The target is a bacterial histidinol-phosphate aminotransferase, an enzyme of histidine biosynthesis. The site is a mostly helical surface that mixes alanines and leucines with charged side chains, and the binder is a nanobody.

Target sequence: MRQPFTVNTLAQAAAAVAIDLQDEVERRVERTAVERKHVVGELRARGLRVADSQANFCWVELGGRDDRTICDELARRGVIVRAGSALGGPGHLRVTFGTRAENDRFLAALDAALAAGGGDRADRPVSRNR

Starting nanobody: QVQLVESGGGLVQAGGSLRLSCAASGRTISSYIMGWFRQAPGKEREIVGAIYGSGTSAYYADSVRGRVTISRDYAQNTVYLQMNSLKPEDTAVYYCAAQDPESGYPATNERGYDYWGQGTQVTVSS

Predicted starting complex, target first:
Amino acid sequence: MRQPFTVNTLAQAAAAVAIDLQDEVERRVERTAVERKHVVGELRARGLRVADSQANFCWVELGGRDDRTICDELARRGVIVRAGSALGGPGHLRVTFGTRAENDRFLAALDAALAAGGGDRADRPVSRNR
Amino acid sequence: QVQLVESGGGLVQAGGSLRLSCAASGRTISSYIMGWFRQAPGKEREIVGAIYGSGTSAYYADSVRGRVTISRDYAQNTVYLQMNSLKPEDTAVYYCAAQDPESGYPATNERGYDYWGQGTQVTVSS
Repeated sequence: MRQPFTVNTLAQAAAAVAIDLQDEVERRVERTAVERKHVVGELRARGLRVADSQANFCWVELGGRDDRTICDELARRGVIVRAGSALGGPGHLRVTFGTRAENDRFLAALDAALAAGGGDRADRPVSRNR
Repeated sequence: QVQLVESGGGLVQAGGSLRLSCAASGRTISSYIMGWFRQAPGKEREIVGAIYGSGTSAYYADSVRGRVTISRDYAQNTVYLQMNSLKPEDTAVYYCAAQDPESGYPATNERGYDYWGQGTQVTVSS
């Protein structure tokens, strides 16, 4: 009975699998960094303050807007983030970076919430959200 | 049904200023995201900035940040693009556009804009 692999062949296969796993981890880290740069850049271009982050999330200061109101507007549009008020940081959102498609859906929902005047201190919404 | 007409374009020397206007008719644009886009010869159309309907916040592209301001006059149903410190690379046809905030697109994506003006030429000489 002939073995299709020798003992040396099995060791070589295990090493190849270990190298493949390390490469995949590096690719995911790189994709996260790309998406972090994209989302943070888009948020800053909207005039929002975003602290520097090396994590898979960021904190976004909402320029005096109410974070619970913005969070609710995002949730109505299928986008879930963490309102800072629940975490001791009122007026902020915690945003976790996803895929490009997920991040762009977040940005679209954010733009819609900003357009509706959600959370504005000076022009508090009059509950005409739709 | 919303019609947008840009005006105020022209020839200006580098370092100068120009204000573009976008007059809307057919319906009130107060709840729309209003965007300004530009297209230089041989290049893709790109966003310059956008202003949100009921708020005062605006988006500005990195290439123009600090040099442009978007504002609106709700009574005149008009949006303005004030451009300062103009450079030759600002030479382009400038378009005004309106986006339904519920379009599902970010304000930066031209695919979310349903209504477009015909454009106004801005030429910046050195």

Residues are numbered sequentially along each chain, not by an antibody scheme. Every structure and outcome here is computed, with no laboratory measurement behind it. Each candidate makes substitutions in the baseline, the best nanobody so far, and is judged against it.

Is complex formation favoured or disfavoured by T108Q? Binder T108, in CDR3, only grazes target E42 and R46.

Prediction: Strongly disfavoured. No reliable pose emerges. The longer glutamine may fit poorly where the compact threonine sits.

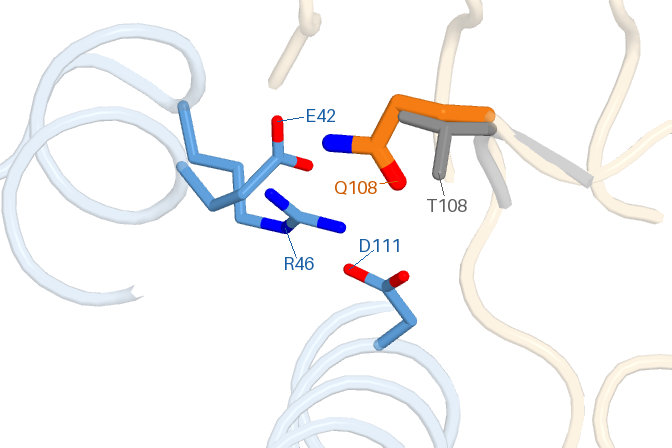
T108Q overlaid on the baseline pose near target E42, R46 and D111, with the old side chain gray, the new one orange and target residues blue. Only one of the repeated predictions is pictured each time, with dashes for its possible hydrogen bonds; the text follows the consensus of the predictions, so the two can differ.

Is G104L expected to make the binder stickier? This CDR3 glycine lightly brushes target A108.

Prediction: No, likely far less sticky. The binder cannot be placed with confidence. Leucine may crowd the helix, or the loop may need a backbone shape that glycine adopts more easily.

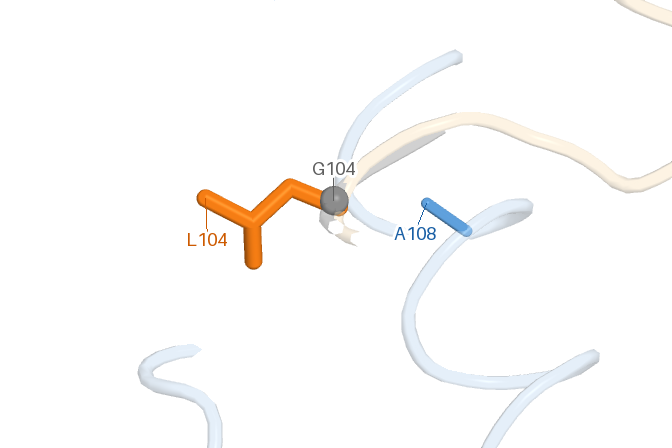
G104L overlaid on the baseline pose beside target A108.

Is S57Y+G104L predicted to strengthen or weaken binding? Binder S57, in CDR2, hydrogen-bonds to target R65, while the glycine lies by target A108.

Prediction: It weakens binding greatly, leaving no dependable pose. Since G104L does that alone, the tyrosine's own effect is unknown.

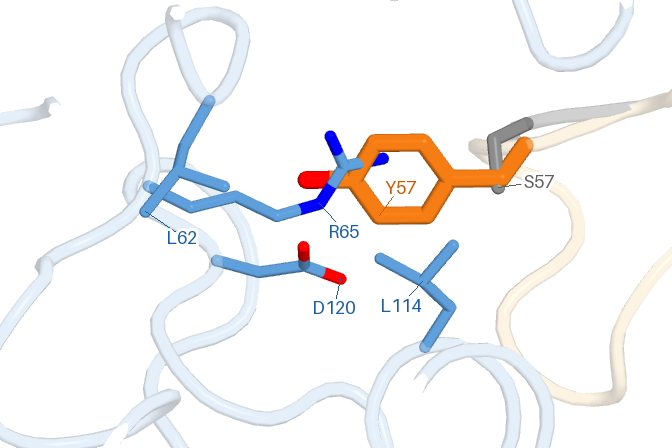
S57Y overlaid on the baseline pose near target L62, R65, L114 and D120.

Should Y52S+S54D be avoided? In CDR2, Y52 hydrogen-bonds to target D111 and rests against D111, L114 and A115. Binder S54 shares a backbone hydrogen bond with target A115.

Prediction: Yes, modelled binding drops sharply. The pose becomes uncertain. Serine gives up the ring's packing surface and aspartate adds negative charge in the region of target D111, so either could be responsible.

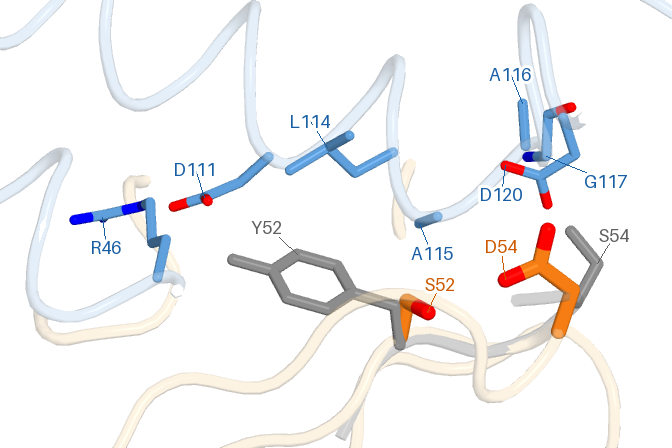
Y52S+S54D overlaid on the baseline pose near target R46, D111, L114, A115 and D120.

Is complex formation favoured or disfavoured by Y52L+S54K? It replaces the same tyrosine, lying on target D111, L114 and A115, and the same serine, bonded to A115.

Prediction: Favoured, and this becomes the baseline. Binder L52 sits against target D111 and L114, K54 finds no lasting partner, and binder P106 gains contact with target D104. The tyrosine's hydrogen bond appears dispensable when a hydrophobic side chain remains, although neither substitution can be credited alone.

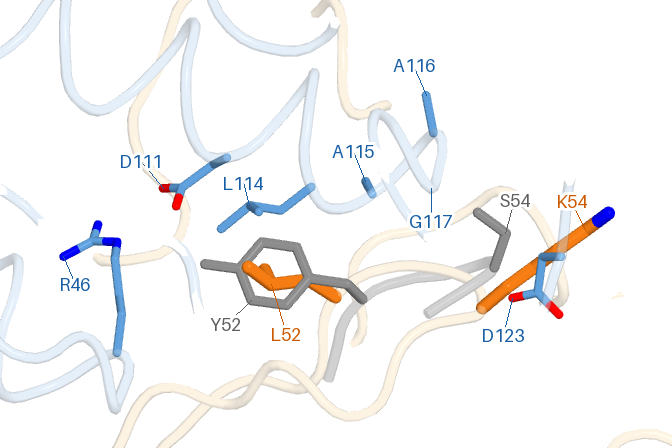
Y52L+S54K near target R46, D111, L114, A115 and D123.

Is Y59S expected to make the binder stickier? This CDR2 tyrosine leans on target A45 and R46.

Prediction: Yes, likely stickier, and it is carried forward. S59 keeps the contact with target R46. Hydrogen bonds appear from binder T108 to target E42, from binder framework R65 to the backbone of target R44, and between the backbones of binder K54 and target A115. Binder I33, P101 and P106 lose their packing against target D111, A112 and A108, respectively. Removing the bulky ring may let the nanobody settle closer to the helix bearing E42.

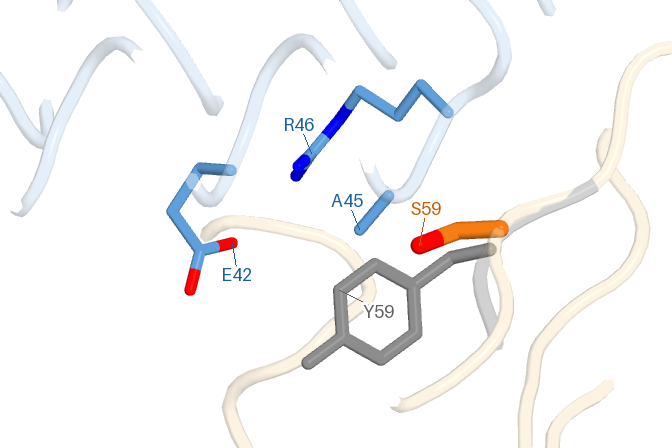
Y59S beside target E42, A45 and R46.

Is A58I+S59V predicted to strengthen or weaken binding? In CDR2, A58 skims target A45, R46 and G47, and S59 contacts target R46.

Prediction: It strengthens binding, and both substitutions join the baseline. V59 packs against target A45 as well as R46, while I58 only brushes them. Binder L52 gains packing against target D111, and the backbone of binder T56 bonds to target R65. Binder K54 loses its backbone bond, and binder A107 its packing against D111. Valine plausibly restores nonpolar contact without tyrosine's bulk.

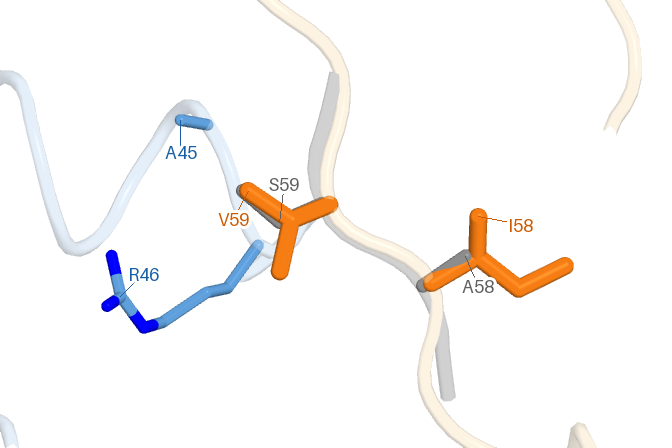
A58I+S59V beside target A45 and R46.

Should S57F+T108K be avoided? Binder S57 hydrogen-bonds to target R65 and touches target L114, while binder T108 lies against target E42 and hydrogen-bonds to it.

Prediction: Yes, computed binding falls steeply. The pose shifts, and although K108 forms a salt bridge with target E42, F57 merely grazes target A45. Binder I33 and I58 gain packing, but L52, T56 and V59 each give up contact. The new charge pair apparently cannot offset a displaced CDR2, whichever substitution causes the shift.

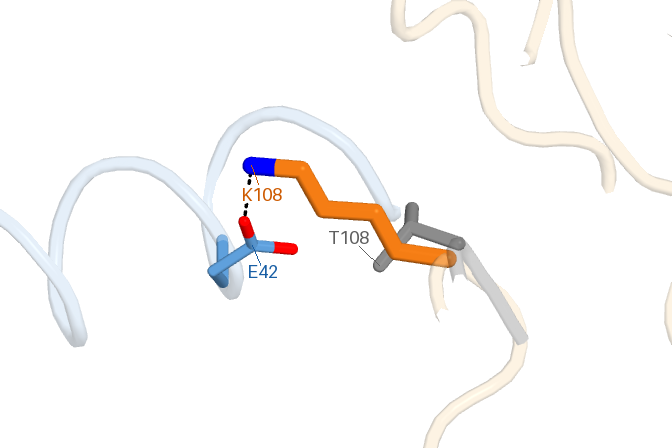
T108K beside target E42, with the baseline binder overlaid on the candidate's pose.

Is complex formation favoured or disfavoured by I58A? This reverts a binder residue that has only slight contact with target A45 and R46.

Prediction: Neither; formation is about the same, and the baseline keeps I58. Alanine skims target A45, R46 and G47, and the bond from binder T56 to target R65 disappears at little apparent cost. This points to V59 as the source of the gain from A58I+S59V.

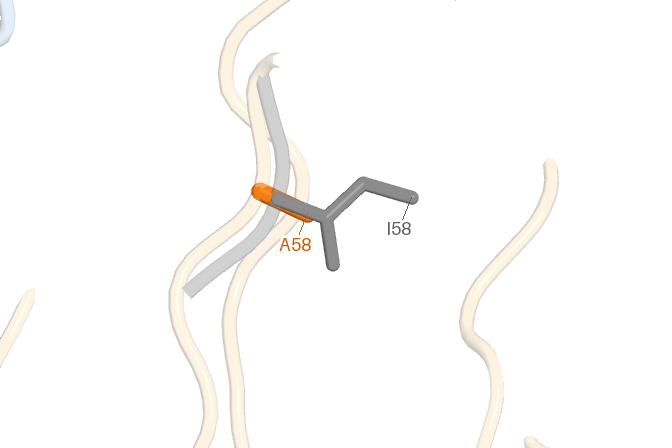
I58A, with no target residue near enough to be drawn.

Is Y105F+A107K expected to make the binder stickier? In CDR3, Y105 just reaches target A108, and the backbone of A107 hydrogen-bonds to target D111.

Prediction: No, likely much less sticky. No trustworthy pose remains. Lysine might seem a good partner for aspartate, but a close backbone approach may leave it no room. The loss of the tyrosine hydroxyl could also contribute.

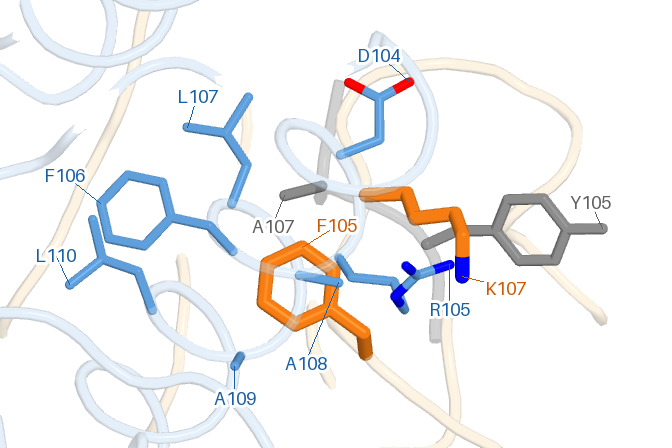
Y105F+A107K overlaid on the baseline pose along target residues D104 to L110.

Is A107W+T108S predicted to strengthen or weaken binding? These CDR3 neighbours hydrogen-bond to target D111 and E42, respectively.

Prediction: It weakens binding greatly. The binder's placement is again uncertain. Tryptophan may be too large here, while serine keeps a hydroxyl but lacks the methyl group that may help threonine pack.

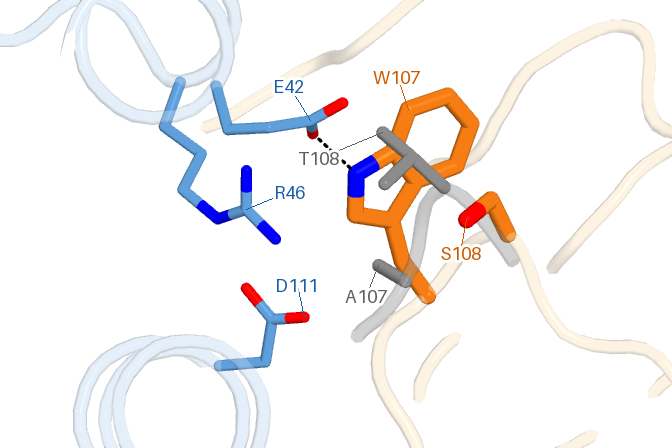
A107W+T108S near target E42, R46 and D111.

Should G53A+S103K be avoided? G53, in CDR2, scarcely meets target A115, and S103, in CDR3, has no consistent target contact.

Prediction: Yes, modelled binding drops. Neither new side chain adds contact, and binder T56 loses its bond to target R65. That loss is harmless in I58A, so the contacts do not explain this result.

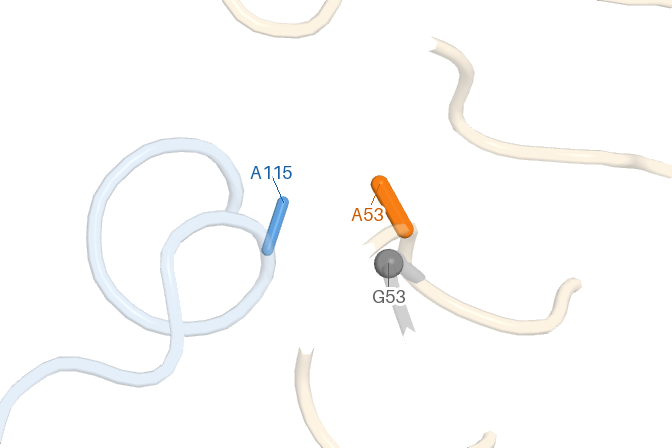
G53A beside target A115.

Is complex formation favoured or disfavoured by G53L+V59M? Binder G53 grazes target A115, and binder V59 rests on target A45 and R46.

Prediction: Strongly disfavoured. L53 does pack against A115, but M59 holds only R46. Binder L52 loses its packing with target D111, and binder T56 its bond to target R65. Extra bulk at either position may lever CDR2 out of place.

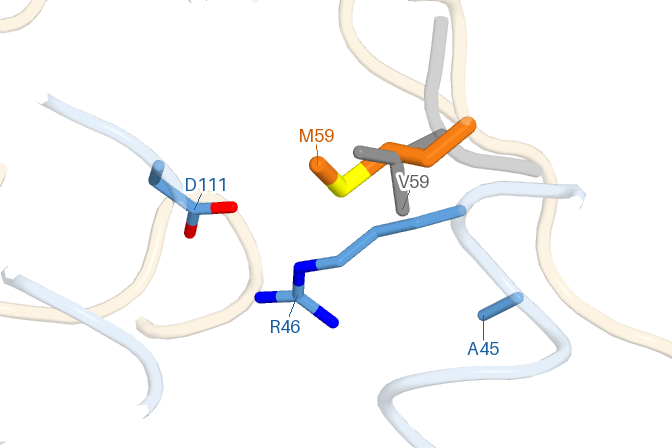
V59M near target A45, R46 and D111.

Is T108R expected to make the binder stickier? The baseline's threonine both touches and hydrogen-bonds to target E42.

Prediction: No, likely less sticky. Arginine packs against E42 and forms a salt bridge with it, and binder P106 regains target A108, while the T56 bond is lost. Together with the glutamine and lysine candidates, this suggests that compact shape matters more here than complementary charge.

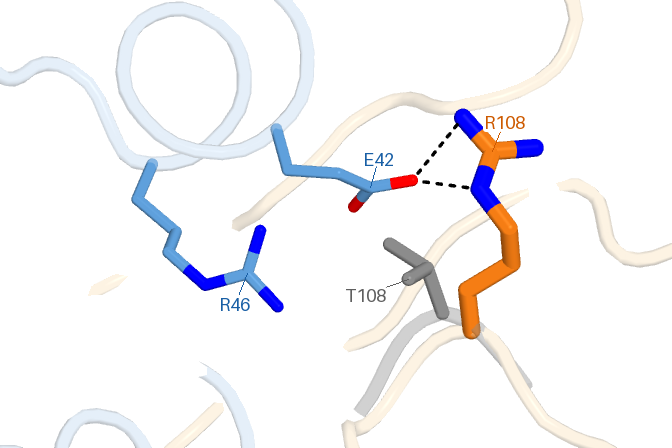
T108R beside target E42 and R46.

Is L52E+K54Y predicted to strengthen or weaken binding? Binder L52 lies across target D111, L114 and A115, while binder K54 only brushes A115.

Prediction: It weakens binding severely, with no convincing pose. Glutamate would put a negative charge on a largely nonpolar patch beside an aspartate. That is a plausible cause, though the tyrosine may share the blame.

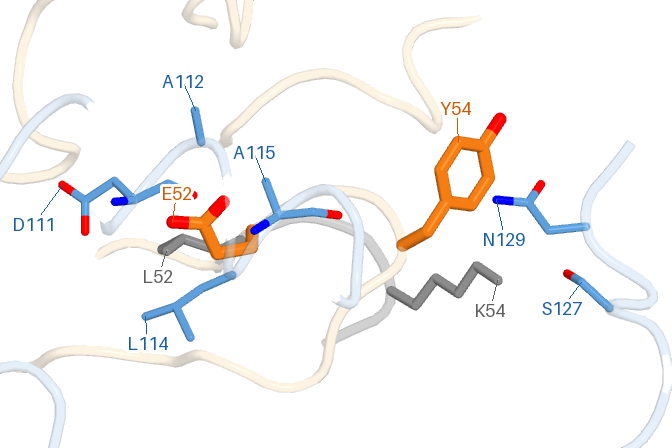
L52E+K54Y overlaid on the baseline pose near target D111, A112, L114 and A115.

Should K54Y+P101I be avoided? Binder K54 has slight contact with target A115, and P101, in CDR3, nestles against target A112 and A115.

Prediction: Yes, computed binding drops sharply. No reliable complex emerges. Proline may both shape the loop and suit the flat alanine surface, but both candidates carrying K54Y fare badly, so the cause remains open.

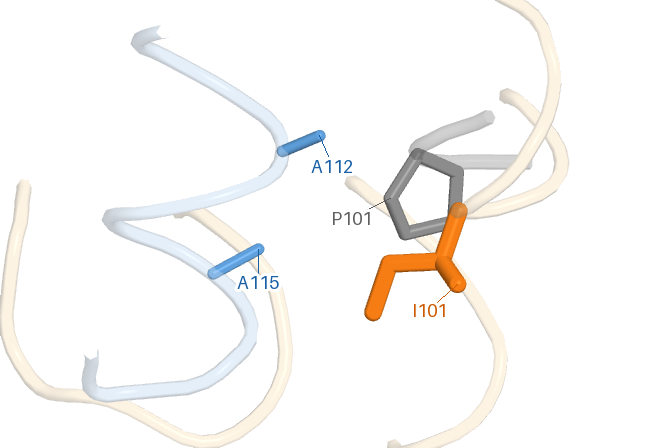
P101I overlaid on the baseline pose beside target A112 and A115.

The best design overall is the one reached with A58I+S59V, which differs from the start by Y52L+S54K+A58I+Y59V. It is predicted to bind far better than the starting nanobody, and its interface is modelled with confidence.

Final nanobody: QVQLVESGGGLVQAGGSLRLSCAASGRTISSYIMGWFRQAPGKEREIVGAILGKGTSIVYADSVRGRVTISRDYAQNTVYLQMNSLKPEDTAVYYCAAQDPESGYPATNERGYDYWGQGTQVTVSS

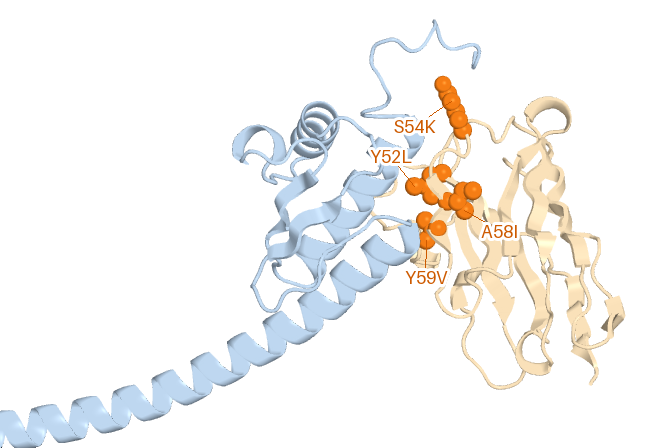
The whole final complex, with the target pale blue, the binder pale orange and the side chains that differ from the start as orange spheres.

For this target, the predictions favour moderately sized hydrophobic side chains in CDR2: leucine at 52 against target D111, L114 and A115, and valine at 59 against target A45 and R46. Small polar residues supply hydrogen bonds, from binder S57 to target R65 and from binder T108 to target E42, while framework Y60 and R65 hold the target backbone around R44 and A45. In CDR3, P101 covers target A112 and A115, P106 covers target D104 and L107, E102 pairs with target R77, and the backbone of A107 bonds to target D111.

The predictions argue most directly against leucine at binder position 104, long side chains at 108 and tyrosine at 59. Paired substitutions also suggest avoiding serine or glutamate at 52, aspartate or tyrosine at 54, added bulk at 53, 57 or 107, and replacement of P101. Overall, they favour a close, compact fit to the helices over a salt bridge gained with a longer side chain.